The target was a polymerase nucleotidyl transferase domain-containing protein from the Bacteroidota/Chlorobiota group.

Target sequence: MSTKDEILSQLQQVKPVLVSEYGLKRIGLFGSFARNEQNNESDIDIIIEIAEPNFSSFAGTLILLEKVLGKKVDLVRKHSKMRKSLVDRIEKEVIYV

Starting nanobody, numbered sequentially along the chain: QVQLQESGGGLVQPGGSLRLSCAASGLTSFIRTMGWFRQAPGKEREFVAMIITRDGSTDYADSVKGRFTISRDNGKNTVYLQMDSLKPEDTAVYYCAAAATIDYGDYSEPSYHSWGQGTQVTVSS

Structure prediction before any mutation:
Amino acid sequence: MSTKDEILSQLQQVKPVLVSEYGLKRIGLFGSFARNEQNNESDIDIIIEIAEPNFSSFAGTLILLEKVLGKKVDLVRKHSKMRKSLVDRIEKEVIYV
Amino acid sequence: QVQLQESGGGLVQPGGSLRLSCAASGLTSFIRTMGWFRQAPGKEREFVAMIITRDGSTDYADSVKGRFTISRDNGKNTVYLQMDSLKPEDTAVYYCAAAATIDYGDYSEPSYHSWGQGTQVTVSS
């Protein structure tokens, strides 16, 4: 079972590729893996900010993350119009790399 | 990319029902969230309903809870909006939207990356 630290290391390693290929600006881990509450059924929750948000950029990011992490990823886009309560909830636990 | 086409709009009396459909084509295997928004004349486009493709989880705007139901047919890449107990206030152009990301119900258009052209729903006596 992947640990929080293993996932963060993998995200750090893949981040430059996501920046160059898909315009990634920020990437962070949240959810059960960030809280060390994951089980074998847990999907990895990842929040990202992308410079040119379009379907292909998000789809490409998702494909690469699932390949590198070897688990299903639930991807969330961070943007300036997100509800404050949602932002506050995620920011309590998010770990950016 | 993903392309979306809505259908099923029309004119209906108050208390009536309509079923909207949204057919997706293109990179449909990467769709993670689909949703419906609506825009009444002179108003901002607002969230109506969404469904997460992986587990079928749904969420609704408070104004339509209990009256509208979103559903999905995986075999045809089609999302539906069943609209019951329609009111004049539901009159709007209804838009289908899709994303490769998860929408946590924040009612925000930037969470969606593909949009249909819209279908008119008119509720009038």

Every structure and binding effect here was predicted by computation, and none was measured.

## Mutant 1: I31F and I102Q

We began with two binder edits. I31, in CDR1, touched target F55, while I102, in CDR3, lay against target D74 and made a backbone-to-backbone hydrogen bond with L75. Under I31F and I102Q, the predicted interface became weaker, so we kept the starting design.

Both new residues preserved those contacts, although binder Q1 lost its hydrogen bond to target S56. Neither edit could be singled out as the cause.

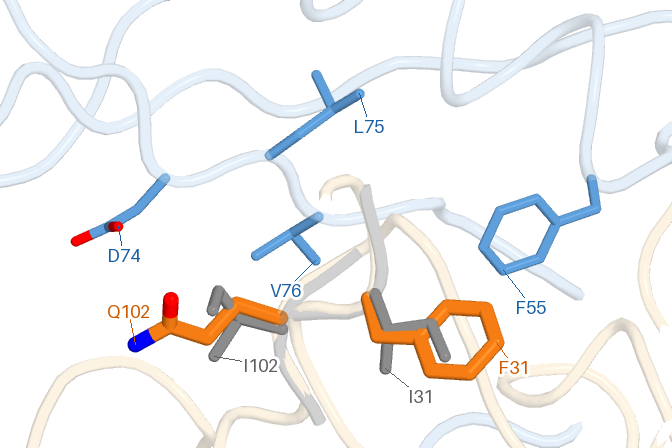
I31F and I102Q with target F55, D74, L75 and V76, with old side chains gray, new ones orange and target residues blue. Only one of the repeated predictions is pictured each time, with dashes for its possible hydrogen bonds; the text counts only contacts that most of the models share.

## Mutant 2: I52R

Binder I52, in CDR2, had no lasting contact with the target. With I52R adopted, the target was predicted to be held more tightly, and this became the running best.

The arginine made no lasting contact either. Elsewhere, binder Y104 gained packing against target I90 and lost a hydrogen bond to D45. The contacts did not clearly explain the gain.

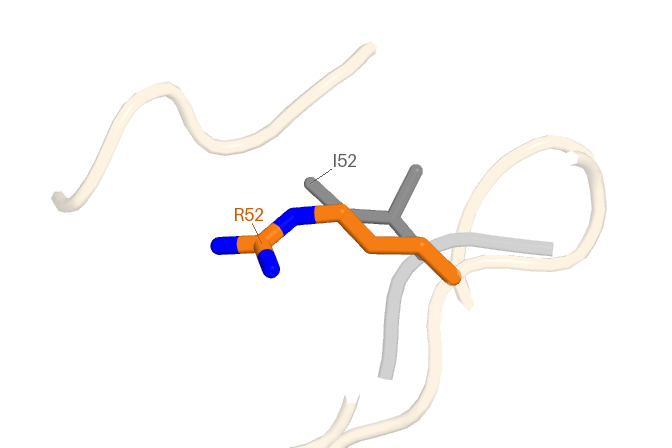
I52R, with no target residue near enough to draw.

## Mutant 3: L27T and D106Y

Binder L27, in CDR1, rested on target F55, and D106, in CDR3, hydrogen-bonded to target H79 and touched M82. The L27T and D106Y mutant sharply reduced predicted binding relative to the running best.

The threonine only grazed F55, and the tyrosine lay against target R83 instead. Binder Q1 also lost its bonds to target S56. Reduced hydrophobic cover, lost polar contacts or both may have been responsible.

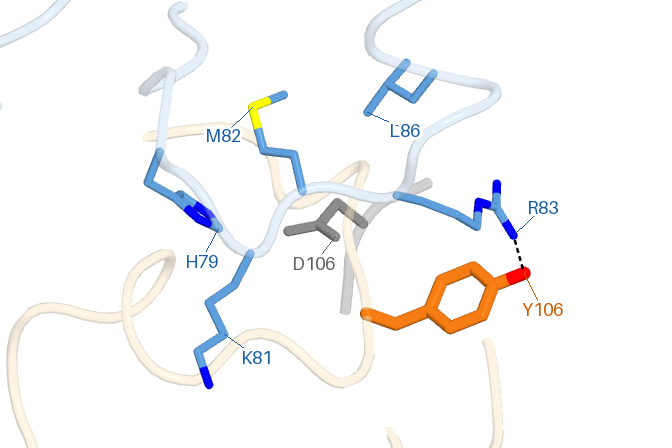
D106Y with target H79, K81, M82, R83 and L86.

## Mutant 4: R54N

Binder R54, in CDR2, formed salt bridges with target D43, E66 and D74, leaned on K72 and hydrogen-bonded to the V73 backbone. R54N left computed affinity diminished versus the running best.

The asparagine merely brushed D74. A short, neutral side chain probably could not replace arginine's reach and positive charge in this acidic patch.

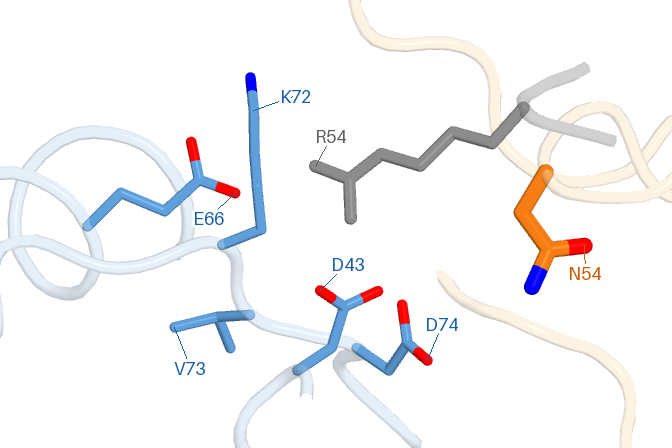
R54N with target D43, E66, K72, V73 and D74.

## Mutant 5: Y104K

Binder Y104, in CDR3, sat against the target's hydrophobic F30, V76, L86 and I90. With Y104K present, the binder's modelled hold stayed about the same, and the edit was not carried forward.

The lysine kept V76 and formed salt bridges with target D45 and D74, while binder R54 lost its bridge to target D43. The new charge pairing may have offset the lost packing.

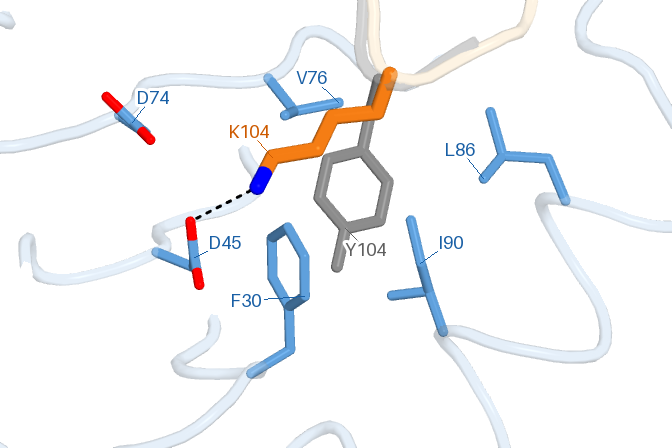
Y104K with target F30, D45, D74, V76, L86 and I90.

## Mutant 6: I31Q and R32K

Back in CDR1, binder I31 touched target F55, and its neighbour R32 touched target L62. The predicted effect of I31Q with R32K was that binding got much weaker.

This mutant could not be placed reliably on the target, so its contacts were unknown. Glutamine may have suited the aromatic F55 poorly, but we could not separate that from the effect of the lysine.

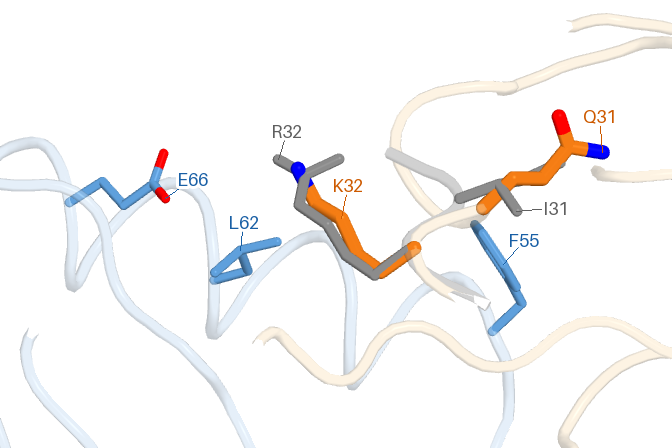
I31Q and R32K, overlaid on the earlier design's pose, with target F55, L62 and E66.

## Mutant 7: R32F and G105S

Binder R32 lay against target L62, while G105, in CDR3, skimmed target R83 and L86. Under R32F and G105S, the computed interface became far weaker.

Again, no trustworthy arrangement emerged. A rigid ring might not have fitted where the flexible arginine did, or serine might have restricted a loop shape that glycine allowed.

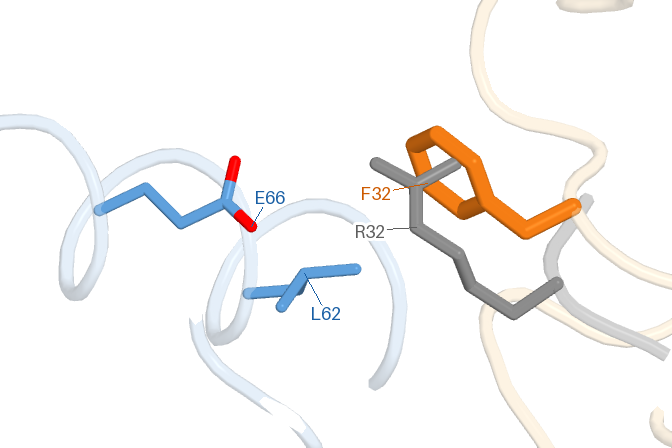
R32F with target L62 and E66.

## Mutant 8: F30I and S111L

The binder's F30, in CDR1, nestled against target F55, A59 and I63, and its S111, in CDR3, hydrogen-bonded to target H79. With F30I and S111L, the target was predicted to be held much more weakly.

The isoleucine kept the same partners, but the leucine scarcely reached target R77 and H79. Binder L27 and I31 came away from F55, although R32 gained a salt bridge to target E66. Poorer coverage of F55 plausibly mattered, whichever edit caused it.

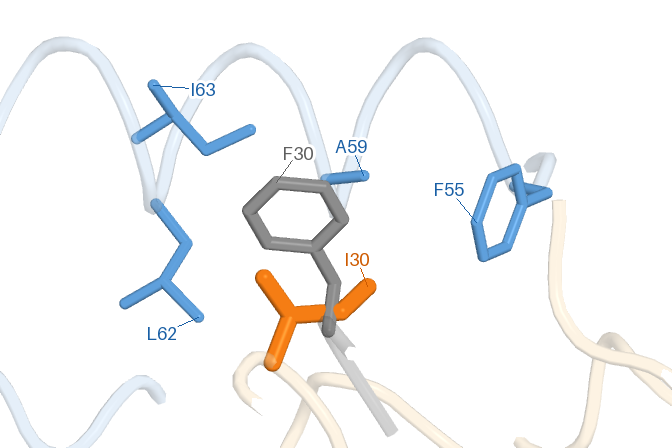
F30I with target F55, A59, L62 and I63.

## Mutant 9: I31Y

Here binder I31, the CDR1 contact with target F55, changed alone. Relative to the running best, I31Y greatly reduced predicted binding.

There was no dependable bound structure to inspect. Mutants carrying phenylalanine or glutamine here had also lost ground, albeit with second edits, suggesting a preference for a compact, aliphatic side chain.

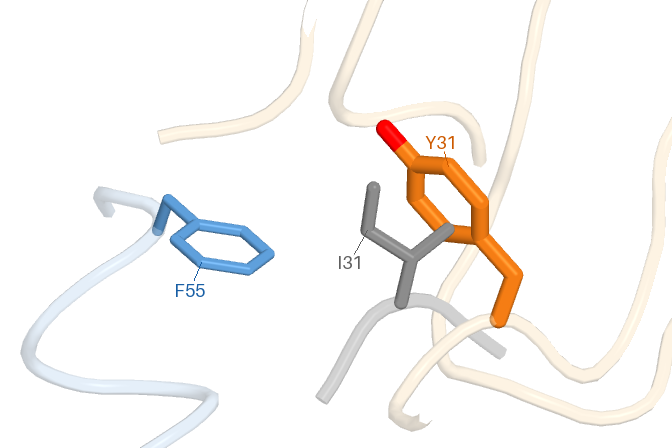
I31Y with target F55.

## Mutant 10: H113D

Binder H113, late in CDR3, touched target N54, F55 and F58. H113D improved computed affinity and joined I52R in the running best.

The aspartate kept those neighbours and added a salt bridge to target R77, which also gained a hydrogen bond from binder T101. Engaging this positive residue probably outweighed the loss of binder R54's bridge to target D43.

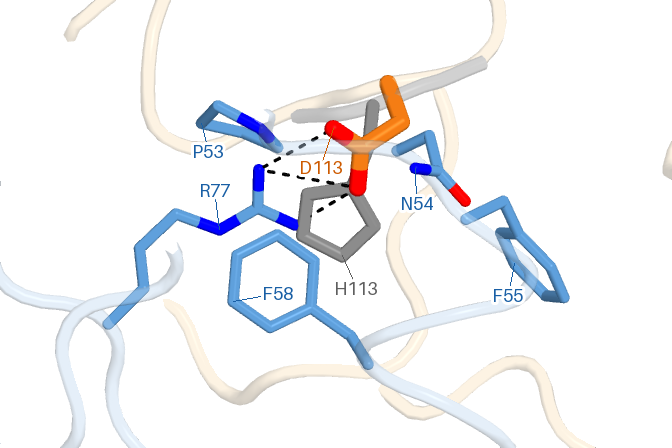
H113D with target P53, N54, F55, F58 and R77.

## Mutant 11: T101F and S108A

Within CDR3, binder T101 touched target F58 and L75 and hydrogen-bonded to R77, while binder S108 hydrogen-bonded to target H79. With T101F and S108A present, the binder's predicted hold loosened greatly.

The placement was too uncertain to read contacts from. Both edits removed a hydroxyl, and phenylalanine added considerable bulk, so lost hydrogen bonds and crowding were each possible causes.

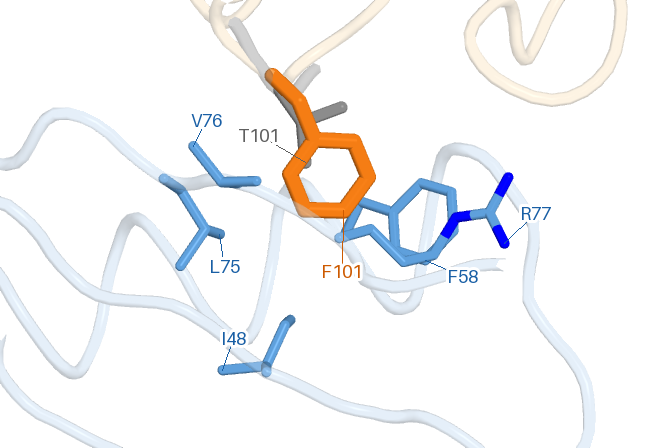
T101F with target I48, F58, L75, V76 and R77.

## Mutant 12: A100P and S111T

Also in CDR3, binder A100 sat against target F55, F58 and A59. Binder S111 hydrogen-bonded to target H79 and, through its backbone, to R77. The expected effect of A100P with S111T was stronger binding, and both entered the running best.

Both residues kept their partners, so the contacts offered little explanation. Proline and the branched threonine may have steadied the loop, but neither was tested alone.

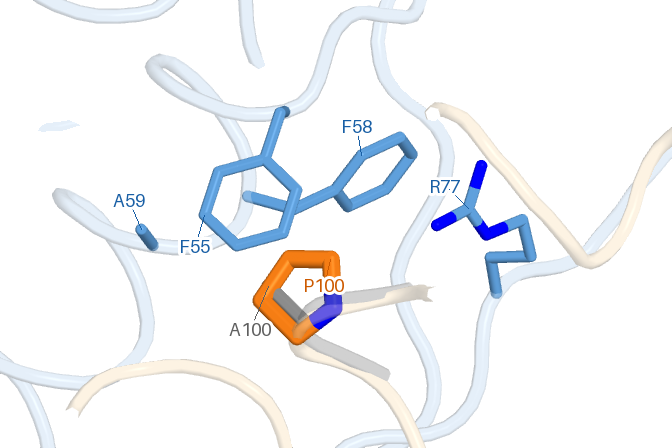
A100P with target F55, F58, A59 and R77.

## Mutant 13: P110E

Binder P110, in CDR3, touched target H79 and K81, and its backbone hydrogen-bonded to R77. Under P110E, the modelled interface became neither appreciably stronger nor weaker, and the running best stood.

The glutamate retained these contacts and added a salt bridge to K81, while binder T111 lost its bond to H79. The changes may have roughly cancelled.

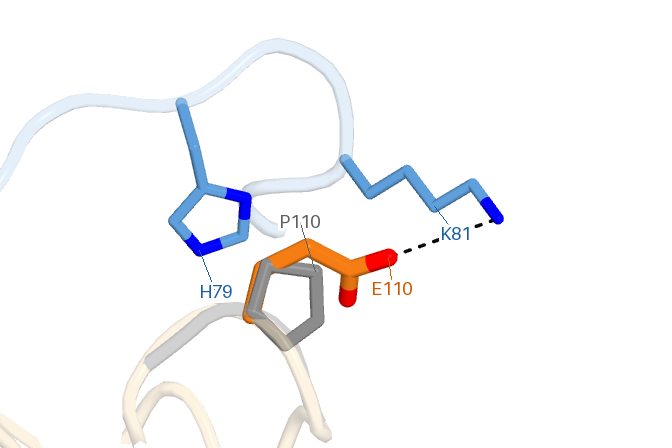
P110E with target H79 and K81.

## Mutant 14: P110N

The same binder proline, beside target R77, H79 and K81, next became asparagine. With P110N, the target was predicted to be held about equally tightly, so proline stayed.

The asparagine touched only H79, and binder S108 and T111 lost their bonds to that histidine. Binder D106 gained one to the target's R83 backbone. This edge of the interface seemed to tolerate rearrangement.

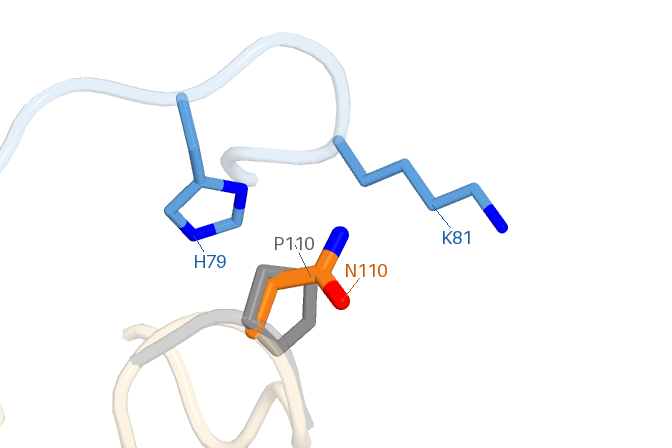
P110N with target H79 and K81.

## Mutant 15: D113W

Binder D113 touched target N54 and F55 and paired its charge with R77. Relative to the running best, D113W severely reduced computed binding.

The tryptophan spread across target I50, P53, N54, F55, F58 and R77, but the salt bridge disappeared. Binder F30, R32 and R54 also lost their respective contacts with target F55, L62 and E66. The large ring probably disturbed the wider fit besides removing a useful charge.

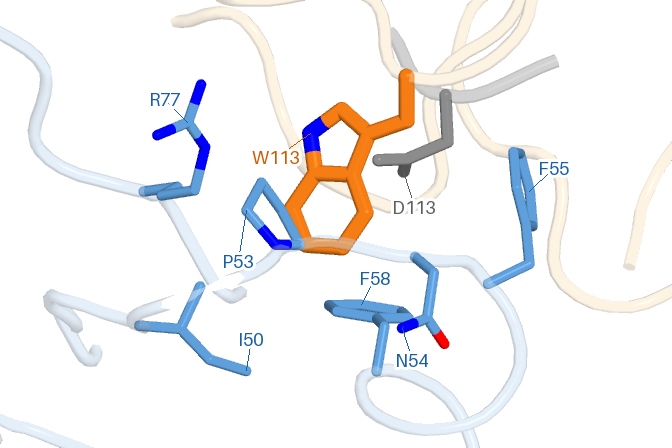
D113W with target I50, P53, N54, F55, F58 and R77.

## Mutant 16: D103N and P110E

In CDR3, binder D103 had no persistent target partner, whereas P110 met target R77, H79 and K81. With D103N and P110E, predicted affinity remained about that of the running best, and neither edit was kept.

The asparagine found no steady partner either. The glutamate again bridged to K81 as binder T111 lost its H79 bond. Since P110E alone had fared similarly, the charge at binder position 103 appeared to matter little.

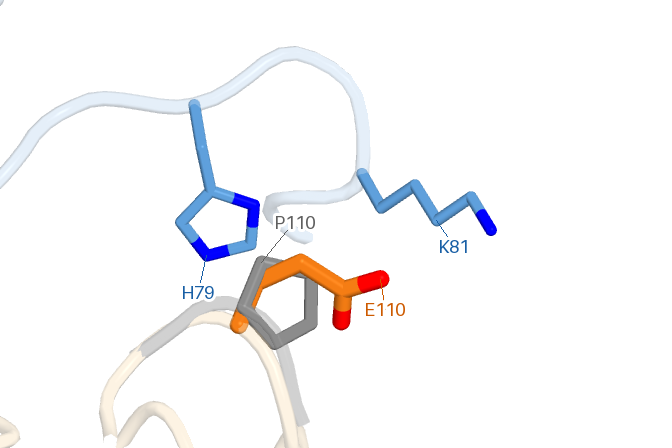
P110E with target H79 and K81.

## The resulting design

The overall best was mutant 12, carrying I52R, A100P, S111T and H113D. It was predicted to bind far better than the starting nanobody, with a confidently modelled interface.

Final sequence: QVQLQESGGGLVQPGGSLRLSCAASGLTSFIRTMGWFRQAPGKEREFVAMIRTRDGSTDYADSVKGRFTISRDNGKNTVYLQMDSLKPEDTAVYYCAAAPTIDYGDYSEPTYDSWGQGTQVTVSS

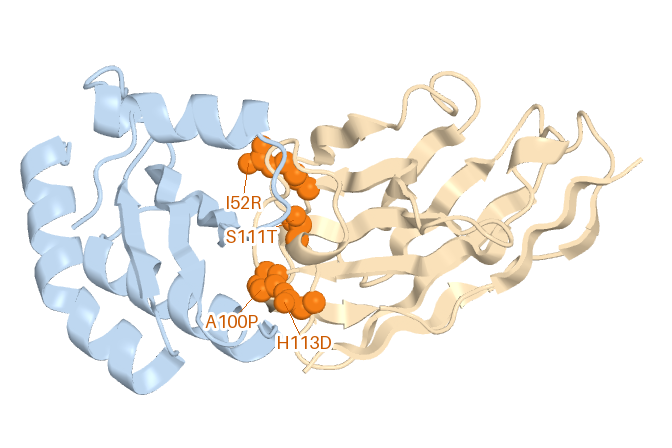
The final complex, with the target pale blue, the binder pale orange and side chains changed from the start as orange spheres.

## What the target wanted

So what should we take away? The predictions favored close hydrophobic packing on the target helix spanning F55 to I63, supplied by the binder's aromatic F30, aliphatic I31, long R32 and compact P100 and T101. Nearby, binder I102 paired its backbone with the target strand at L75.

They also favored complementary charges: arginine at binder position 54 for the target's acidic patch, and aspartate at 113 for target R77. Small polar binder residues at 106, 108 and 111 met target H79, although some of those bonds seemed dispensable. Binder R52 helped without steady contact, and P100 and T111 were supported only as a pair.

Binder positions 103, 104 and 110 tolerated the substitutions tried. The predictions argued against a short, neutral residue at 54 and bulky aromatics at 31 or 113. Less certainly, because those edits came in pairs, they also discouraged trimming 27 or 30 and putting large hydrophobic side chains at 32, 101, 106 or 111.